The site on this DUF2087 domain-containing protein poses a mixed chemical problem. A binder has to cover aromatic side chains, accommodate acidic and basic residues beside them, and satisfy exposed backbone groups that give up water as the complex forms. The binder here is a nanobody. All structures and outcomes below come from computational prediction, and none has been tested experimentally.

The target sequence is: MEIIKFPFDSVAFFERCVRNKTIPRNDFEKQAILMRLIEDFKDDTFYSEQDVDGSIKKYFEDYALLRREFVNFGYMGRDASGAKYWVTKRKLTKEDVSKNTILRRHAKVFGVLDEK

The starting nanobody is: QVQLVESGGGLVQAGGSLRLSCAASGFTVSSLMMYWYRQAPGKEREWVAAIRKKTGAAEYADSVKGRFTISRDNAKNTVYLQMNSLKPEDTAVYYCYVYKGGSYWGQGTQVTVSA

The predicted pose of the binder on its target:
Amino acid sequence: MEIIKFPFDSVAFFERCVRNKTIPRNDFEKQAILMRLIEDFKDDTFYSEQDVDGSIKKYFEDYALLRREFVNFGYMGRDASGAKYWVTKRKLTKEDVSKNTILRRHAKVFGVLDEK
Amino acid sequence: QVQLVESGGGLVQAGGSLRLSCAASGFTVSSLMMYWYRQAPGKEREWVAAIRKKTGAAEYADSVKGRFTISRDNAKNTVYLQMNSLKPEDTAVYYCYVYKGGSYWGQGTQVTVSA
Repeated sequence: MEIIKFPFDSVAFFERCVRNKTIPRNDFEKQAILMRLIEDFKDDTFYSEQDVDGSIKKYFEDYALLRREFVNFGYMGRDASGAKYWVTKRKLTKEDVSKNTILRRHAKVFGVLDEK
Repeated sequence: QVQLVESGGGLVQAGGSLRLSCAASGFTVSSLMMYWYRQAPGKEREWVAAIRKKTGAAEYADSVKGRFTISRDNAKNTVYLQMNSLKPEDTAVYYCYVYKGGSYWGQGTQVTVSA
């Protein structure tokens, strides 16, 4: 399991996105947002949709989008009804990126998958 | 280091029971929240059950609540899924899962429930 290290200052990037009220369109850049946001959630804990939204909206107005992206990219699990959320990962791996076609394509711009 | 090995799957008639085991190594099962997932052919992997590290309290997907029980045996470092009143729609490969600095899945164990 090999962890992705962002080739840009992810802390500064997150702060700029919050300040500008923008969520990046590039799915690889979006991982830096999601990885920072997931730090605010505890292990061993089930959260309601309201809990997740409440945490995200401290930073971004479109919290429903980011809540869905947590699940889409595997940072959170969710039950079938959407009543329960929990943390399932905190770090992005090279395997995560290589298995997702769009994410892989967006990550190529940054050279993070230059291993054959 | 972290390794998860599922066992106990098989073929069973509807209404029957099975107990799945997830033997863990590289960590203590009571130190991390642990999960069961399943994946039916052609479908996305779905969450089934979880057991909390601190309290050992169980959580279940609505589709299995009342029929399945997650438990652990700390001495054997093993998590179990007792599946009762099985239905054909429970047919899937069952995986245990843990997050410990990364995502770790077992190889899966096949459960097939015939009508």

Numbering runs sequentially along each chain, without antibody conventions. The nanobody's CDR1, CDR2 and framework gather around the target's Asp44, Phe46 and Trp86, while CDR3 follows the target from Thr88 to Lys91 and reaches Met1. Every mutation is in the nanobody, and each mutant is compared with the reference, the best design so far.

The first mutant combines Y35D, R52F and Y99Q. Tyr35 in CDR1 lies against the target's Trp86 and hydrogen-bonds to the Val87 backbone, Arg52 in CDR2 leans on the target's Asp44, and Tyr99 in CDR3 covers the target's Thr88 to Arg90, bonding to the backbone of Arg90 and Lys91. The combination is predicted to be harmful. No reliable pose emerges, and with all three anchors altered, the blame cannot be divided.

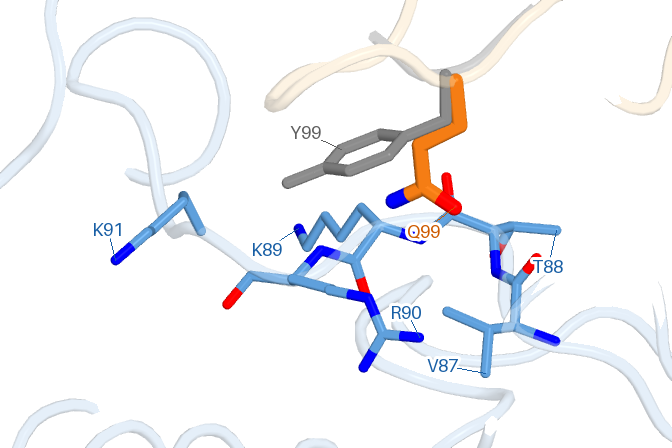
Y99Q, overlaid on the reference pose near the target's Val87 to Lys91, with the old side chain gray, the new one orange and target residues blue. These views use one predicted model apiece and draw its polar contacts as dashes; the text follows the consensus of the predictions, so the two can differ.

G102E and S103L enlarge neighboring CDR3 residues. Both originals graze the target's Met1, and Ser103 also skims Thr88 and Lys89. The pair is predicted to destabilize the complex. The nanobody's placement becomes uncertain, perhaps because this stretch of loop has little room.

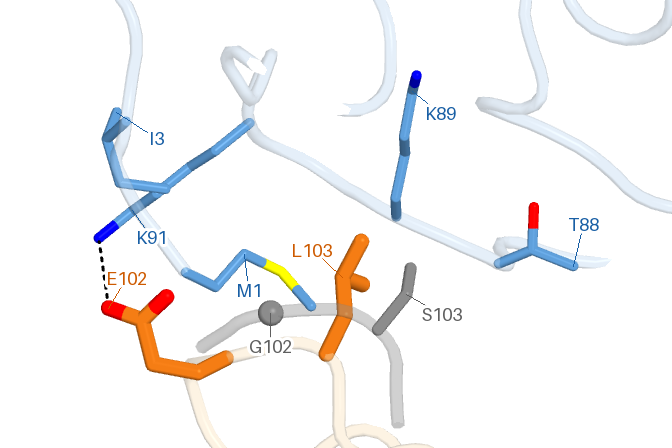
G102E and S103L near the target's Met1, Thr88 and Lys89.

In CDR2, R52L and K53N replace basic residues that rest on the target's Asp44, which Lys53 also engages through a backbone hydrogen bond. The predicted effect is harmful. There is no dependable pose to inspect, but removing positive charge beside an aspartate is a plausible cost.

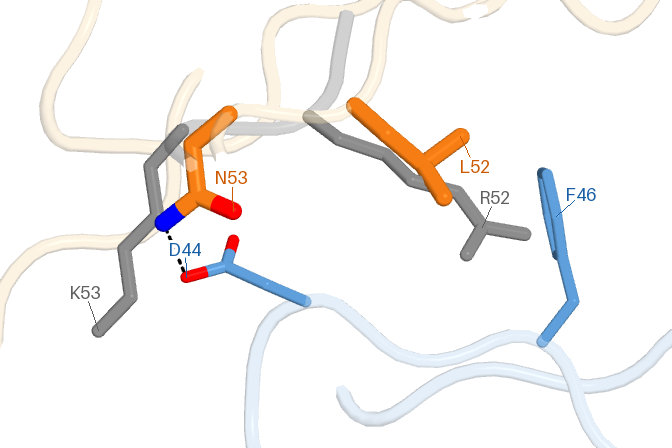
R52L and K53N beside the target's Asp44 and Phe46.

Y97L and G101Y take one ring out of CDR3 and add another. Tyr97 contacts the target's Thr88 and hydrogen-bonds to its backbone, while Gly101 brushes the target's Met1 and Ile3. Together they are predicted to be destabilizing. The docking is unresolved, so either the lost ring or the added bulk could be responsible.

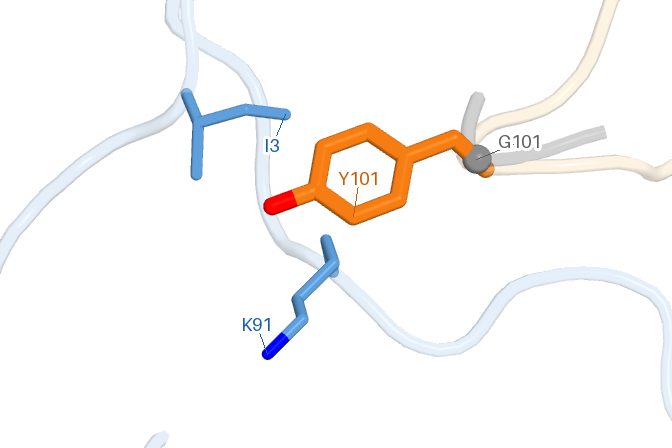
G101Y near the target's Ile3 and Lys91.

M33V shortens a CDR1 residue lying across the target's Asp44 and Phe46, and S103W enlarges the serine near the target's Met1, Thr88 and Lys89. This mutant is predicted to be harmful. No clear arrangement results; valine may lack methionine's reach, or tryptophan may crowd the interface.

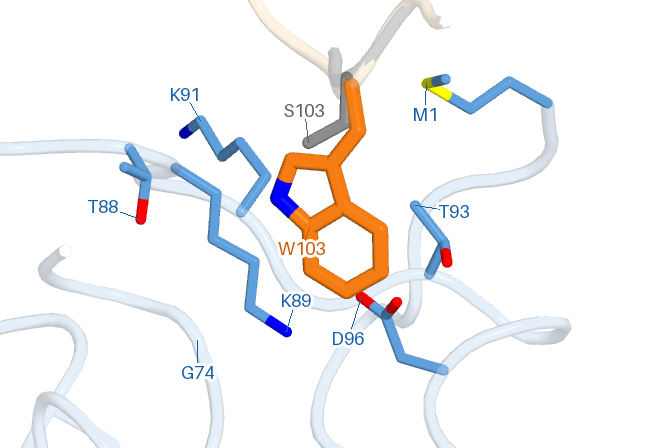
S103W, overlaid on the reference pose near the target's Met1, Thr88 and Lys89.

Y35F removes the hydroxyl from the ring that meets the target's Trp86 and bonds to the Val87 backbone. It comes with A57S, at a CDR2 position with no persistent target contact. The pair is predicted to stabilize the complex greatly and becomes the reference. Phe35 keeps the Trp86 contact without the hydrogen bond, and Ser57 stays clear of the target. Position 35 is the likelier cause, though it is not isolated: a buried hydroxyl can cost more in lost hydration than its bond repays.

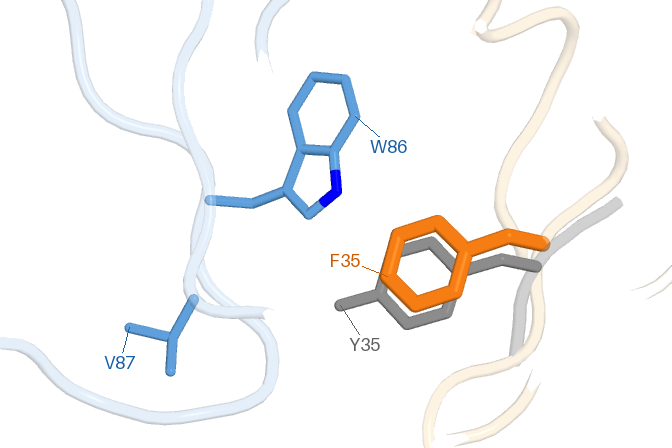
Y35F beside the target's Trp86 and Val87.

The next mutant carries K53Y, Y99A and G101D. Lys53 sits at the target's Asp44, Tyr99 covers its Thr88 and Lys89 and bonds to the Arg90 and Lys91 backbone, and Gly101 lies lightly against its Met1 and Ile3. The set is predicted to be harmful. Tyr53 preserves the Asp44 contacts, but Ala99 retains only Thr88, and Asp101 merely grazes the target's Met1, Ile3 and Thr93. Nothing appears to replace Tyr99's hydrogen bonds.

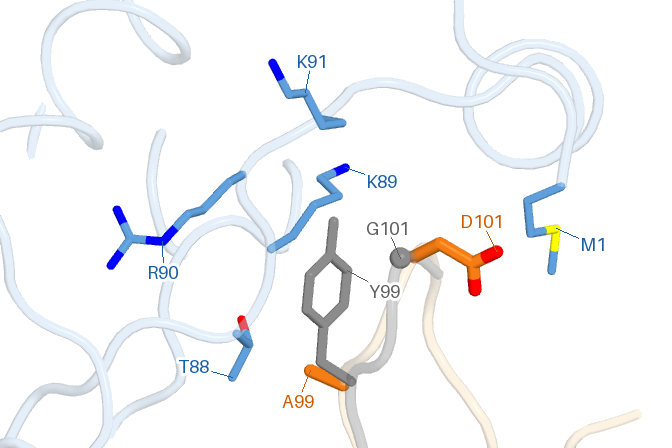
Y99A and G101D with the target's Met1 and Thr88 to Lys91.

G101D and G102A give side chains to the CDR3 glycines that skirt the target's Met1 and, for Gly101, Ile3. The change is predicted to be harmless, ranking about level, and the reference stays. Ala102 settles against Met1 while Asp101 only brushes Ile3, so both seem to fit without adding much.

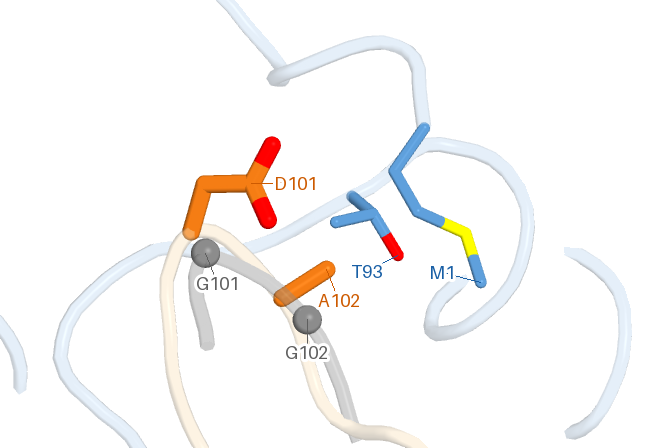
G101D and G102A near the target's Met1 and Thr93.

K53Y and Y99A now appear without G101D, again replacing the lysine at the target's Asp44 and the tyrosine along its Thr88 to Lys91 stretch. They are predicted to destabilize the complex severely. The pose is no longer well defined. Since the version with Asp101 kept its pose and fared less badly, the aspartate may cushion these changes.

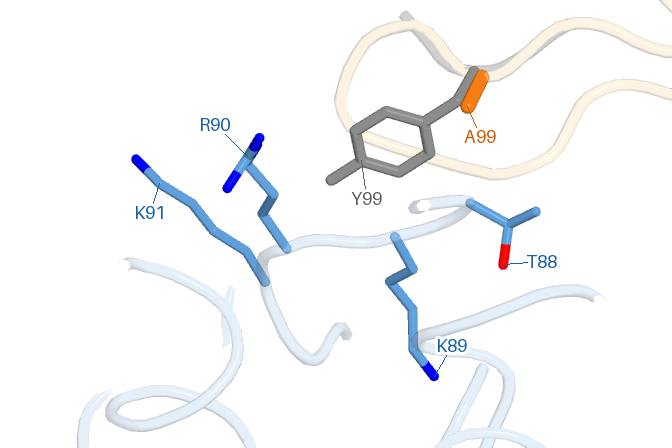
Y99A, overlaid on the reference pose along the target's Thr88 to Lys91.

M33R, F35Y and R52L alter the residues facing the target's aromatic patch and Asp44. Met33 touches Asp44 and Phe46, Phe35 touches Trp86, and Arg52 now hydrogen-bonds to the Asp44 backbone as well as leaning on that residue. The prediction is that this is very harmful. No trustworthy pose remains, and the restored hydroxyl, the charge beside Phe46 and the loss of Arg52 are all suspects.

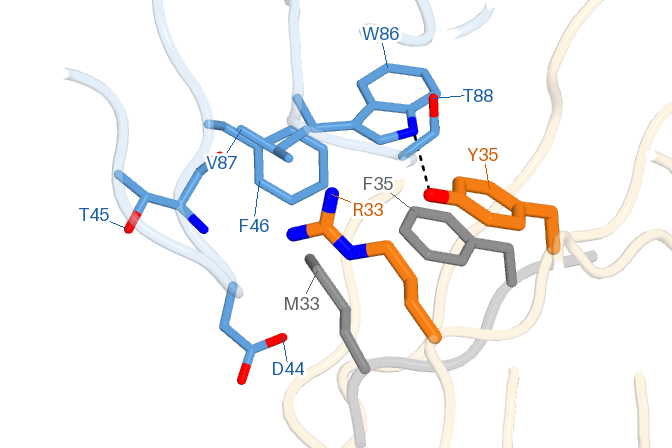
M33R and F35Y among the target's Asp44, Phe46 and Trp86.

F35Y is also tried with G101D and S103Y. Phe35 rests on the target's Trp86, while Gly101 and Ser103 make glancing contacts with its Met1 and, respectively, Ile3 and Thr88. Strong destabilization is predicted, and the docking becomes indeterminate. Asp101 is tolerated elsewhere, which points toward the hydroxyl at 35 or the bulk at 103.

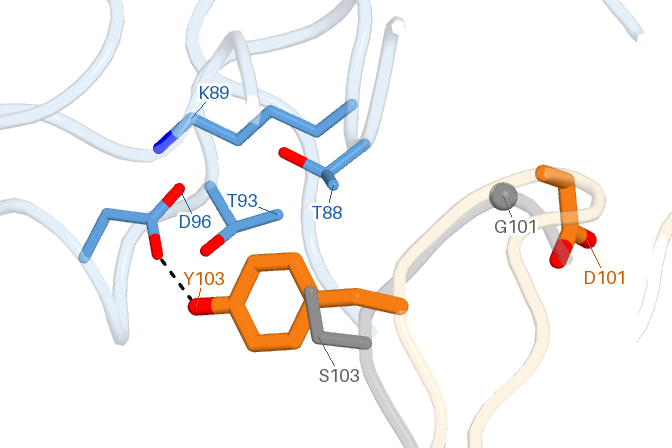
S103Y and G101D near the target's Thr88, Lys89, Thr93 and Asp96.

K53Y, Y97V and Y99K replace the lysine at the target's Asp44 and both CDR3 tyrosines that bond to the target's backbone between Thr88 and Lys91. This combination is predicted to be highly harmful. It yields no credible pose. Besides the loss of both rings, Lys99 would bring positive charge to an already basic stretch.

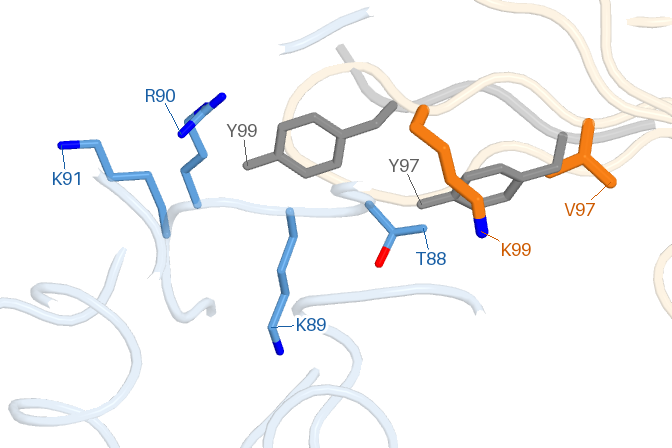
Y97V and Y99K along the target's Thr88 to Lys91.

Y99A and G101D are next paired with Lys53 intact, changing the tyrosine along the target's Thr88 to Lys91 and the glycine near its Met1 and Ile3. They are predicted to destabilize the complex. Ala99 again holds only Thr88, and Asp101 makes just fleeting contacts. K53Y is therefore not needed for the loss, and removing Tyr99 looks costly in this background.

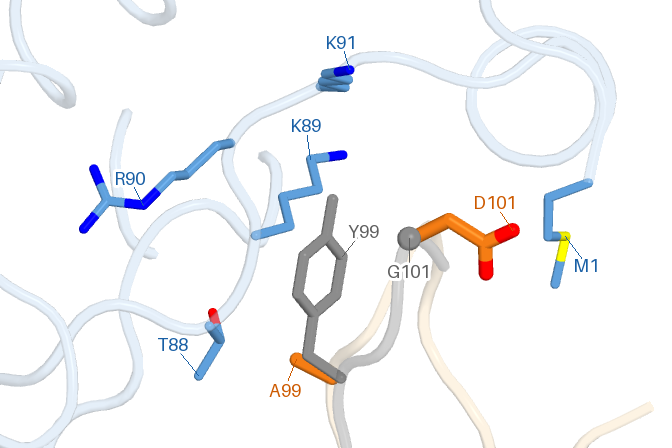
Y99A and G101D beside the target's Met1 and Thr88 to Lys91.

R52V and K53H exchange the long, basic CDR2 residues that contact and hydrogen-bond to the target's Asp44. A large, harmful effect is predicted. The nanobody finds no settled position, consistent with this acidic spot preferring flexible, positively charged neighbors.

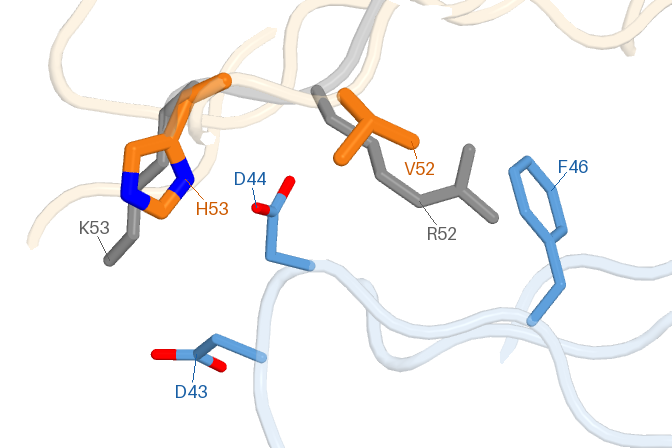
R52V and K53H near the target's Asp43, Asp44 and Phe46.

A50V enlarges a CDR2 alanine that sits against the target's Phe46, and Y97N replaces the ring at the target's Thr88. The complex is predicted to be greatly destabilized. With the pose in doubt, crowding at Phe46 and lost cover for Thr88 remain equally possible explanations.

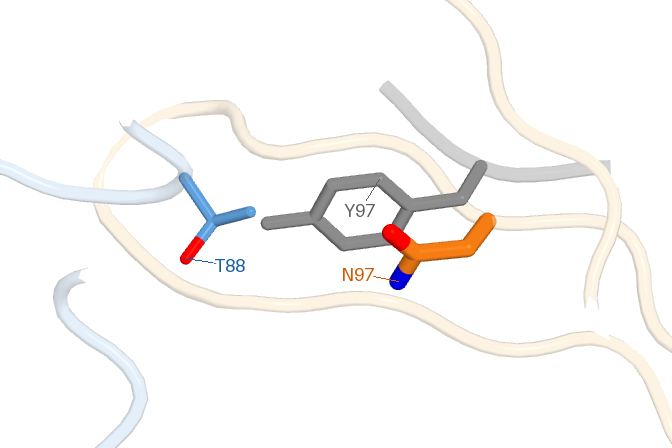
Y97N beside the target's Thr88.

Y97F removes the hydroxyl that bonds to the target's Thr88 backbone, while G101D and G102A replace the glycines near the target's Met1. This mutant is predicted to be helpful and becomes the reference. Phe97 still lies on Thr88, Asp101 brushes Ile3, and Ala102 meets Met1, though the nanobody's Tyr104 loses its Met1 contact in this model. The glycine mutations alone were neutral, so Y97F makes the difference in this setting. The ring apparently matters more than its hydrogen bond.

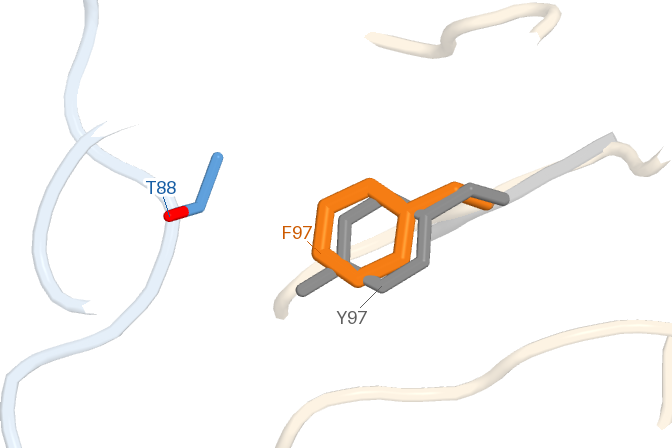
Y97F beside the target's Thr88.

F35L and Y99A trim two rings: Phe35 against the target's Trp86, and Tyr99 across its Thr88 to Arg90, with bonds to the Arg90 and Lys91 backbone. The pair is predicted to stabilize the complex and is carried forward. Leu35 keeps the Trp86 contact, which the nanobody's Met33 now shares. Ala99 touches only Thr88, but the backbone of Asp101 now pairs with that of the target's Arg90 and Lys91. This substitute for Tyr99's bonds, absent from earlier Ala99 mutants, may explain the different outcome. It could depend on Leu35, Phe97 or Ala102, and neither new mutation can be credited alone.

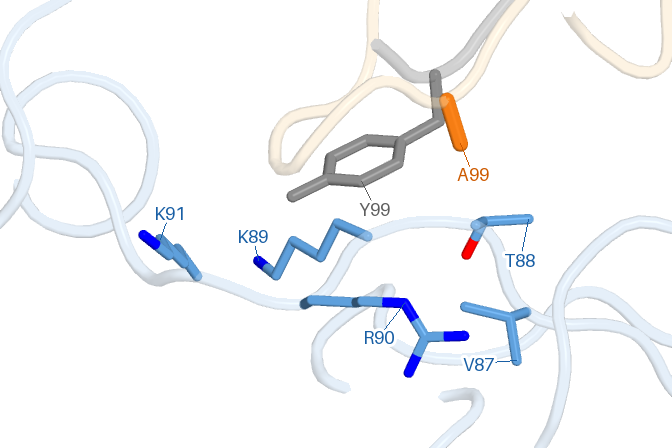
Y99A along the target's Val87 to Lys91.

R52N shortens the arginine lying across the target's Asp44 and Phe46, and Y104K replaces a CDR3 tyrosine that in this reference contacts the target's Met1. Together they are predicted to be very harmful. Asn52 hydrogen-bonds to Asp44 but no longer reaches Phe46, Lys104 makes no lasting contact, and the nanobody's framework Tyr37 loses its hydrogen bond to the target's Trp86. The new polar contacts seem a poor trade for the lost packing and charge at 52.

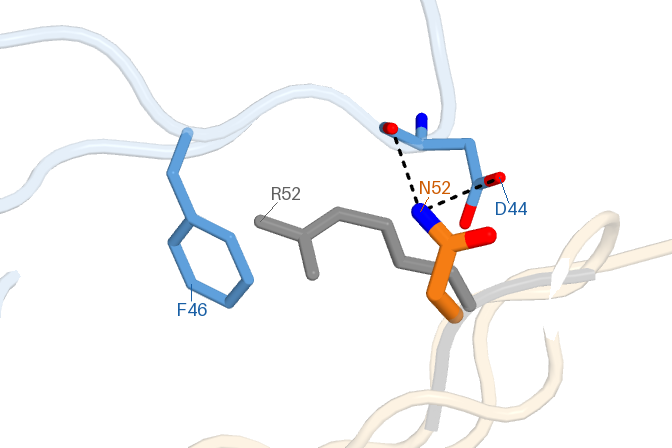
R52N beside the target's Asp44 and Phe46.

The best design overall is thus the F35L and Y99A mutant, which differs from the start by Y35L, A57S, Y97F, Y99A, G101D and G102A. It is predicted to be far more favorable than the starting nanobody, with a confidently modelled interface.

Its sequence is: QVQLVESGGGLVQAGGSLRLSCAASGFTVSSLMMLWYRQAPGKEREWVAAIRKKTGSAEYADSVKGRFTISRDNAKNTVYLQMNSLKPEDTAVYYCFVAKDASYWGQGTQVTVSA

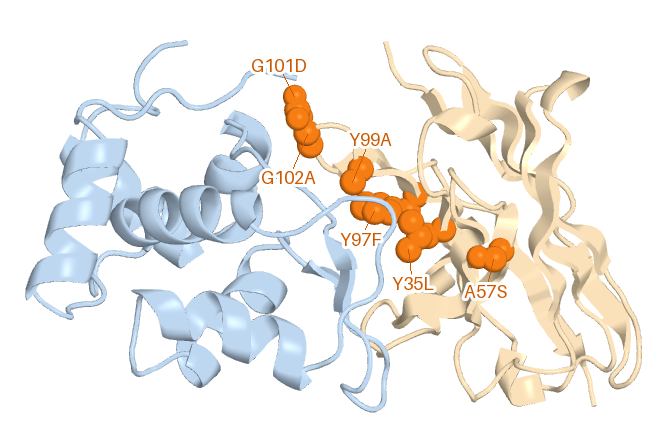
The whole final complex, with the target pale blue, the nanobody pale orange and side chains that differ from the start as orange spheres.

For this target, the predictions favor nonpolar cover for Phe46 and Trp86, supplied by the nanobody's Met33, Trp47, a small Ala50 and leucine or phenylalanine at 35, with Tyr37 hydrogen-bonding to Trp86. At the target's Asp44 they favor keeping Arg52, whose length also reaches Phe46, and the backbone bonds from positions 53 and 54. The target's Thr88 suits a phenylalanine at 97, and its Met1 is met by Ala102 and Tyr104.

The backbone of the target's Arg90 and Lys91 appears to need a partner: either Tyr99 or, with alanine there, the backbone of Asp101, whose side chain also forms a salt bridge with Lys91 in the final model. The predictions argue against removing Tyr99 without that replacement, polar groups at 35, losing the ring at 97, replacing Arg52, and bulk at 103, where serine bonds to the target's Thr88 backbone. Most of these cautions rest on combined mutations, so they are firmer as a pattern than for any single residue.